Target, a histidine kinase from Catenovulum (possibly a single domain): MVIDKADALERLAGNEQLFVMLVNKFTDQYKNSTQEVANLVSSGQLKDAAVLVHSIKGAAGNLSMIELYNHAKALEAELRAENTAVDSMLTDFSQALQAVIDETSSW

Starting nanobody (VHH), numbered sequentially along the chain: QVQLVESGGGLVQAGGTLKLSCAASGSTFSIALYAWYRQAPGKQRELVASILSGEPRSYADSVKGRFTISKDNAENTLYLRMNSLKPEDTAVYYCKAALFISFDLIQYWGQGTQVTVSS

Predicted structure:
Amino acid sequence: MVIDKADALERLAGNEQLFVMLVNKFTDQYKNSTQEVANLVSSGQLKDAAVLVHSIKGAAGNLSMIELYNHAKALEAELRAENTAVDSMLTDFSQALQAVIDETSSW
Amino acid sequence: QVQLVESGGGLVQAGGTLKLSCAASGSTFSIALYAWYRQAPGKQRELVASILSGEPRSYADSVKGRFTISKDNAENTLYLRMNSLKPEDTAVYYCKAALFISFDLIQYWGQGTQVTVSS
């Protein structure tokens, strides 16, 4: 499930217009984040990469972006453990972020 | 920090009326979302009504036409007027305030006020 709208609306007390605004703000802010994370990892800046992924994980959780949240959580854990062999997790994270962008492009 | 204090609960006969109040204090300037939730024994907490920037936005189907949410900005107080109360409305009613910093949802809850509706 890319986005669980019903779950998000419970946290937002049924405010659909607020939810759409937050989702659009999210995709605006993070659409290039896969590249930014990849650049940080390739330059050895694993803590900075983890901080960025943590921010995306938190926002995805609040907006009920289920798959993105799960992949961000897994990627963050490896980056905080200073593991550099994260190419497949980066791919999964990137695909999950793109799925959110694609699903919400007509909102 | 935001503090929320509910009042106005109590015991009432079926068909009766109650008005719940939630006084908000502290750093409330950025708070735009207020809501009432309730939790009956053995059930999950459920949304009753919400108000965003002074505009009512949602009511649970079970309370539509009977309950009215409102907020007095001068008194910084959220209200829930409950008419035609039923035994099924028996629950602890909680006030919630929320704000967003970036995408972080910061939530504040009151300690709740008991509403008991006798048949």

Nothing was measured in the laboratory, and every structure and effect described here was computed.

## Design 1

The starting nanobody, the first reference, received S to D at position 50 (CDR2) and L to T at position 105 (CDR3). It had no reliably modelled binding mode, so neither original residue had assignable contacts. The design ranked worse. Its placement was also uncertain, leaving the loss unexplained.

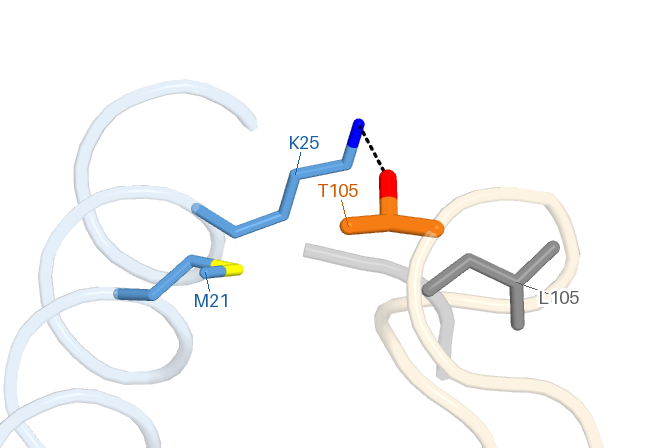
L to T at position 105 near target M21 and K25, with the old binder overlaid on the new pose (old side chain gray, new orange, target blue). Each close-up shows one of several predicted models, with close polar atoms joined by dashes; the text goes by what most predictions agree on, which may be fewer bonds.

## Design 2

S to T at position 50 was combined with F to L at position 103 (CDR3), again with no known contacts for the original residues. Predicted binding was reduced. No dependable pose emerged, and the mutations' effects could not be separated.

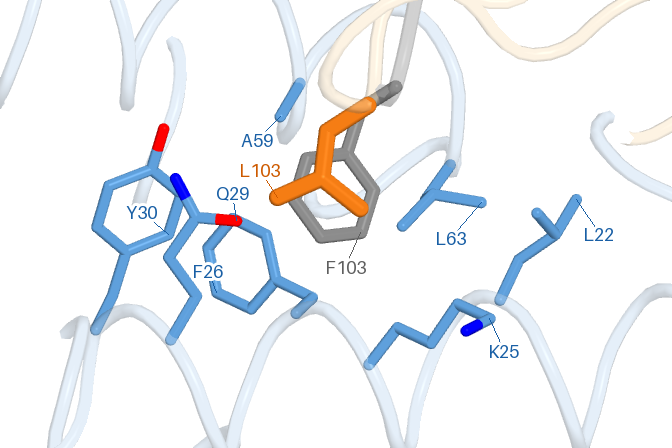
F to L at position 103, with target residues including K25, F26, A59 and L63.

## Design 3

Two CDR2 residues, also without assignable contacts, were replaced: L to N at position 52 and P to A at position 56. The modelled interaction became far stronger, and this design became the reference. In a now well-defined complex, binder N52 lay against target N15 and hydrogen-bonded to it. Binder A56 formed a backbone hydrogen bond to N15 and rested against target Q17. An amide probably suited this polar patch better than leucine, while removing proline freed a backbone NH and may have relaxed the loop. Neither mutation was tested alone.

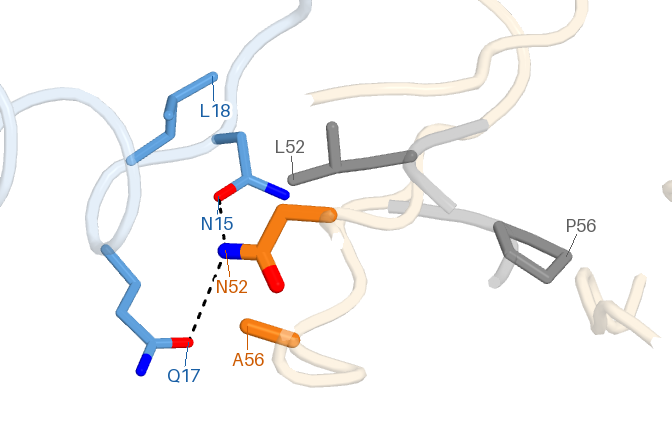
L to N at position 52 and P to A at position 56, with target N15, Q17 and L18.

## Design 4

The mutation was Q to N at position 107, a CDR3 site with no consistent target contact. Predicted binding was essentially unchanged, and the reference was kept. The shorter amide also stayed clear of the target, which probably explained the tolerance.

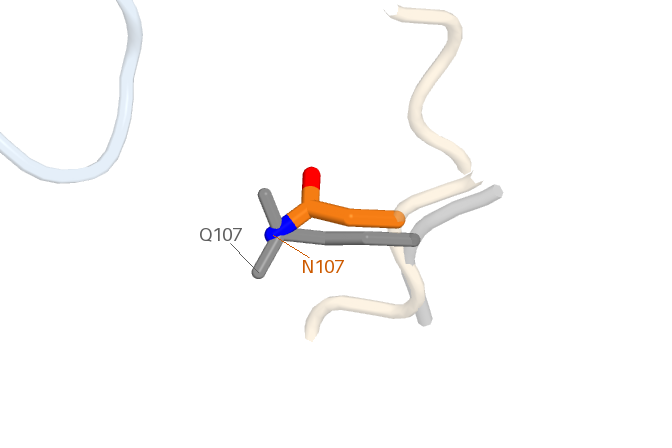
Q to N at position 107, with no target residue close enough to draw.

## Design 5

A to Q at position 32 (CDR1) was paired with F to I at position 100 (CDR3). The alanine had grazed target L18, and the phenylalanine had lain against target L12, L18 and L22. The pair gave a predicted loss. Binder Q32 brushed target M21, I100 kept L18 and L22 but lost L12, and binder S102 gained a backbone hydrogen bond to target K25. Either reduced hydrophobic coverage or the bulkier polar residue at 32 could have been responsible.

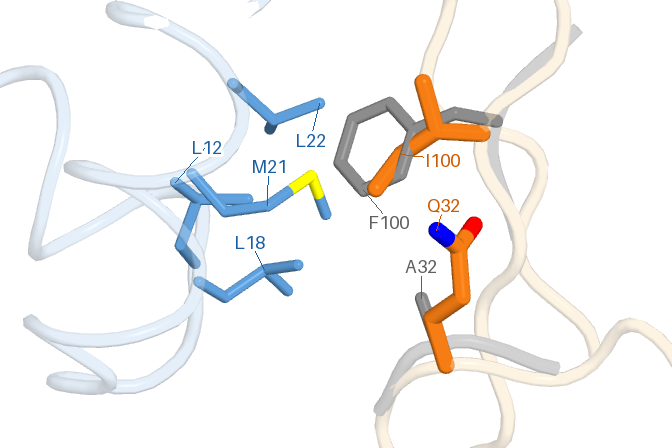
F to I at position 100 and A to Q at position 32, with target L12, L18, M21 and L22.

## Design 6

A to L at position 98 enlarged a CDR3 residue that had made no regular contact with the target. The design ranked far worse, and the binder could no longer be placed reliably. Lost contacts did not explain this, but leucine may have crowded its neighbors and distorted CDR3.

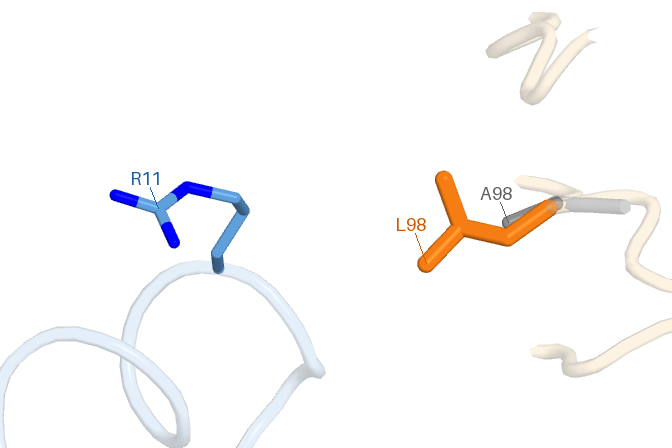
A to L at position 98 near target R11, with the variant overlaid on the earlier pose.

## Design 7

D to N at position 104 removed the charge from a CDR3 residue hydrogen-bonded to target N62. The modelled interaction was about as strong as before, and the reference stood. Asparagine preserved the bond, suggesting that the charge was dispensable.

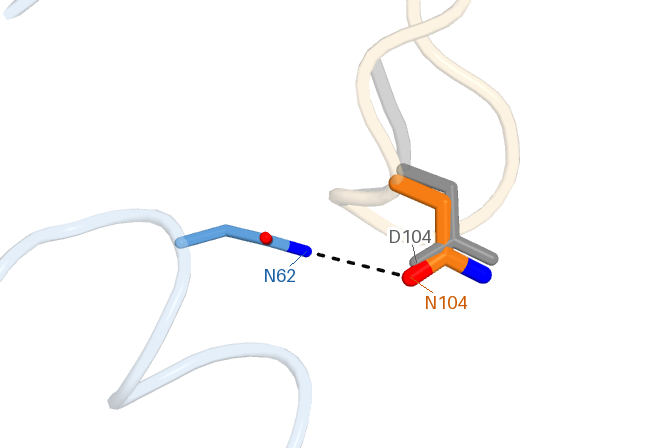
D to N at position 104, with target N62.

## Design 8

L to S at position 33 altered a CDR1 side chain that had nestled against target L12, N15 and L18. This mutation was expected to reduce affinity greatly. The pose became uncertain, probably because a small polar residue could not cover the target's leucines.

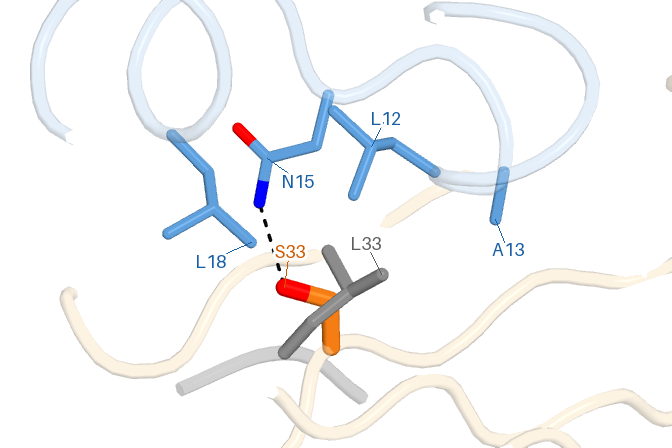
L to S at position 33, with target L12, A13, N15 and L18.

## Design 9

The mutation was F to G at position 103. The phenylalanine had fitted against target K25, F26, A59 and L63, with its backbone hydrogen-bonded to N62. A large predicted loss followed, and no trustworthy pose remained. Removing the ring probably vacated a mostly hydrophobic site, and glycine may also have loosened the loop.

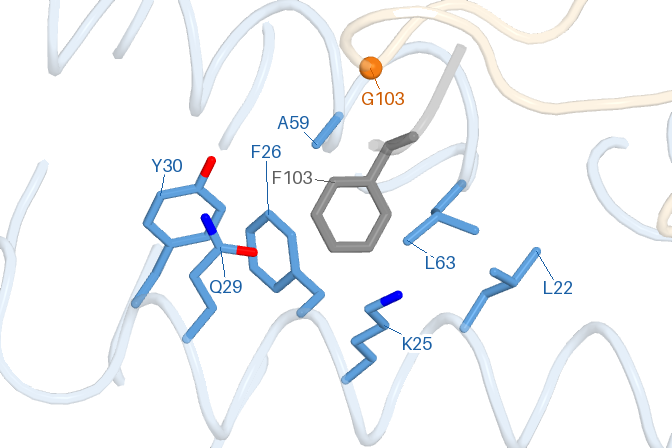
F to G at position 103, with target residues including K25, F26, A59 and L63.

## Design 10

N to S at position 52 shortened the residue that had touched and hydrogen-bonded to target N15. Predicted binding was reduced. Serine made only glancing contact with N15 and lacked the bond, apparently being too short to replace the amide.

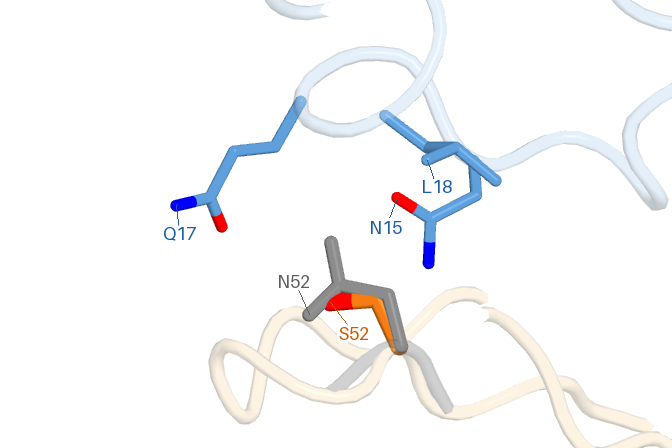
N to S at position 52, with target N15, Q17 and L18.

## Design 11

A to T at position 35 changed a CDR1 residue in light contact with target A13. The modelled interaction became far weaker, with no dependable binding mode. There may have been too little room for a branched side chain.

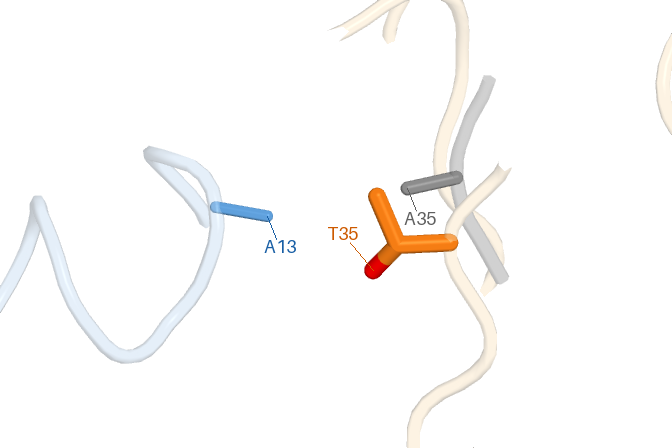
A to T at position 35, with target A13.

## Design 12

N to M at position 52 replaced the hydrogen-bonding partner of target N15 with a longer, nonpolar residue. The design ranked far worse. Like the starting nanobody, which had leucine here, it lacked a reliable pose. Together with the serine result, this suggested a need for both polarity and suitable reach.

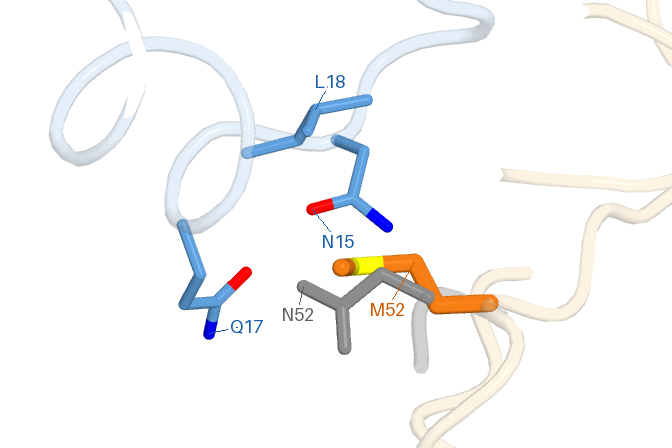
N to M at position 52, with target N15, Q17 and L18.

## Design 13

CDR2 received S to N at position 50 and R to N at position 57. The serine had sat against target A13 and hydrogen-bonded to its backbone, while the arginine had skimmed target N15. Predicted binding fell sharply. Both new residues retained those contacts, and binder A32 settled against target L18. However, binder S58 lost its hydrogen bond to the target G14 backbone, and binder F100 lost contact with L18. The cost may thus have come from a subtle repositioning, attributable to neither mutation individually.

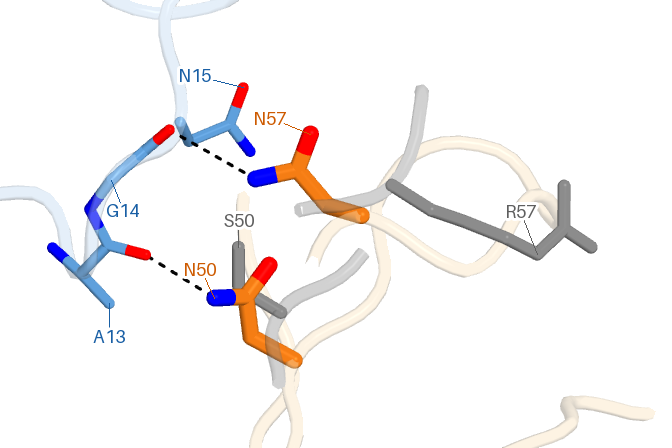
S to N at position 50 and R to N at position 57, with target A13, G14 and N15.

## Design 14

G to Q at position 54 added a side chain at a CDR2 site without persistent target contact. The mutation was expected to enhance affinity, and the design became the reference. Glutamine hydrogen-bonded to target Q17 and lay against M21, probably helping by extending the interface along that helix.

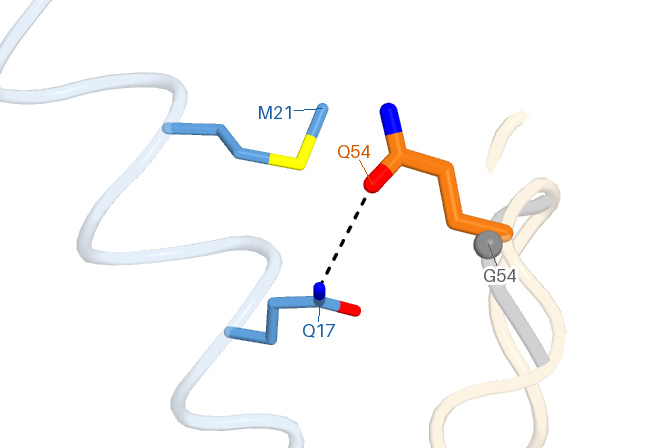
G to Q at position 54, with target Q17 and M21.

## Design 15

F to I at position 100 was made alone, replacing the ring that had covered target L12, L18 and L22. The design ranked about level with the reference, which was retained. Isoleucine again contacted L18 and L22, which apparently sufficed. This pointed to Q32 as the likelier cause of the loss in design 5, although the backgrounds differed at position 54.

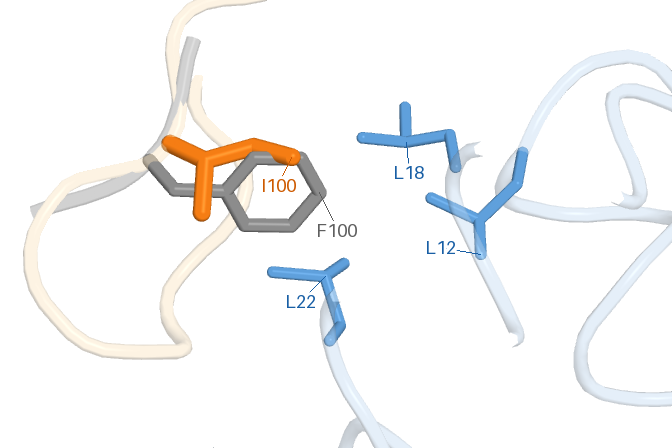
F to I at position 100, with target L12, L18 and L22.

## Design 16

A to W at position 35 accompanied R to K at position 57. The original residues had lightly touched target A13 and N15, respectively. The result was a large predicted loss. Tryptophan pressed against A13, lysine made no lasting contact, and the binder shifted. Binder L33 lost target N15 and L18, and framework residue L47 lost target A13. Given the threonine result, crowding at 35 was plausible, though the lysine could have contributed.

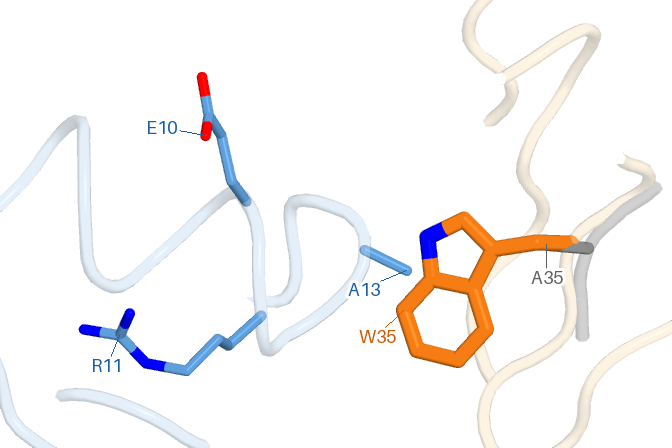
A to W at position 35 near target E10, R11 and A13, with the old binder overlaid on the new pose.

## Design 17

Q to H at position 54 replaced the residue that had hydrogen-bonded to target Q17 and rested on M21. Predicted binding changed little, so glutamine was kept. Histidine retained only the M21 contact, suggesting that this mattered more than the hydrogen bond.

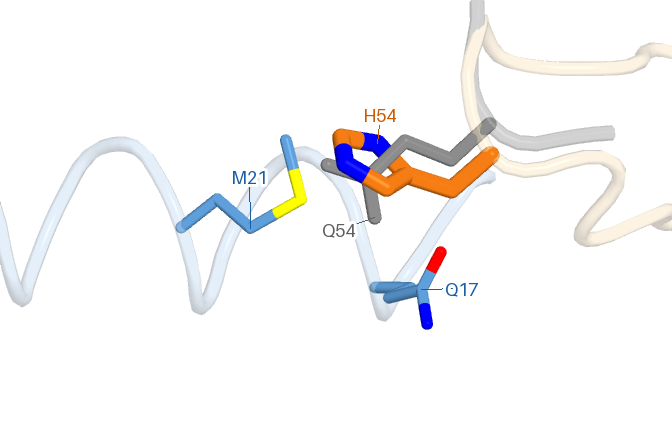
Q to H at position 54, with target Q17 and M21.

## Design 18

L to M at position 105 exchanged a CDR3 residue that had leaned against target R11. The modelled interaction grew stronger, and the mutation was carried forward. Methionine only brushed target R11 and L12, so the contacts did not readily explain the gain.

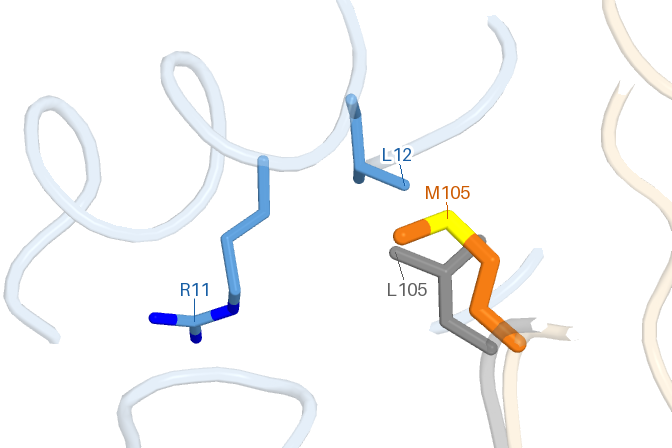
L to M at position 105, with target R11 and L12.

## Final design and target preferences

Design 18 was the best overall, ranking far better than the start, with a confidently predicted interface. It carried L to N at position 52, G to Q at position 54, P to A at position 56 and L to M at position 105.

Final sequence: QVQLVESGGGLVQAGGTLKLSCAASGSTFSIALYAWYRQAPGKQRELVASINSQEARSYADSVKGRFTISKDNAENTLYLRMNSLKPEDTAVYYCKAALFISFDMIQYWGQGTQVTVSS

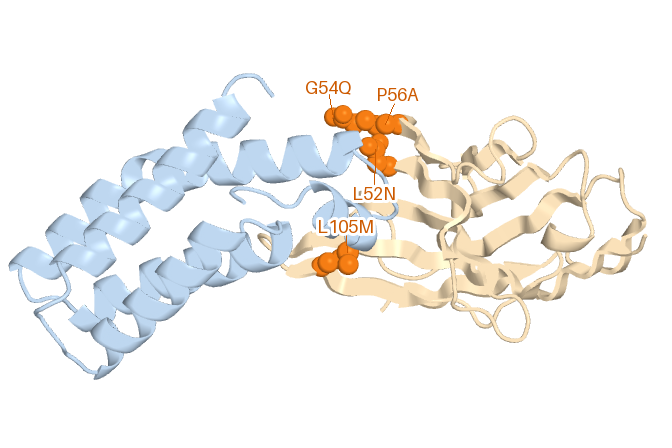
The final complex, with the target pale blue, the binder pale orange and side chains that differ from the start as orange spheres.

The predictions favored hydrophobic side chains against the target's helices. Binder L33 covered target L12 and L18, position 100 accepted phenylalanine or isoleucine against target L18 and L22, and binder F103 occupied the site around target F26, A59 and L63. Nearby, either aspartate or asparagine at 104 hydrogen-bonded to target N62, and methionine was preferred to leucine at 105.

Around the target's A13–N15 loop, the predictions favored precisely placed hydrogen bonds from CDR2. In the final model, binder N52 bonded to target N15 and Q17, the binder A56 backbone to N15, binder S50 to N15 and the A13 backbone, and binder S58 to the G14 backbone. Position 54 benefited from a side chain able to reach target M21.

The predictions disfavored shrinking binder L33 or F103 to serine or glycine, replacing N52 with a shorter or nonpolar residue, and enlarging A35 or A98. Changes at 32, 50 and 57 also accompanied predicted losses, but were tested only in pairs.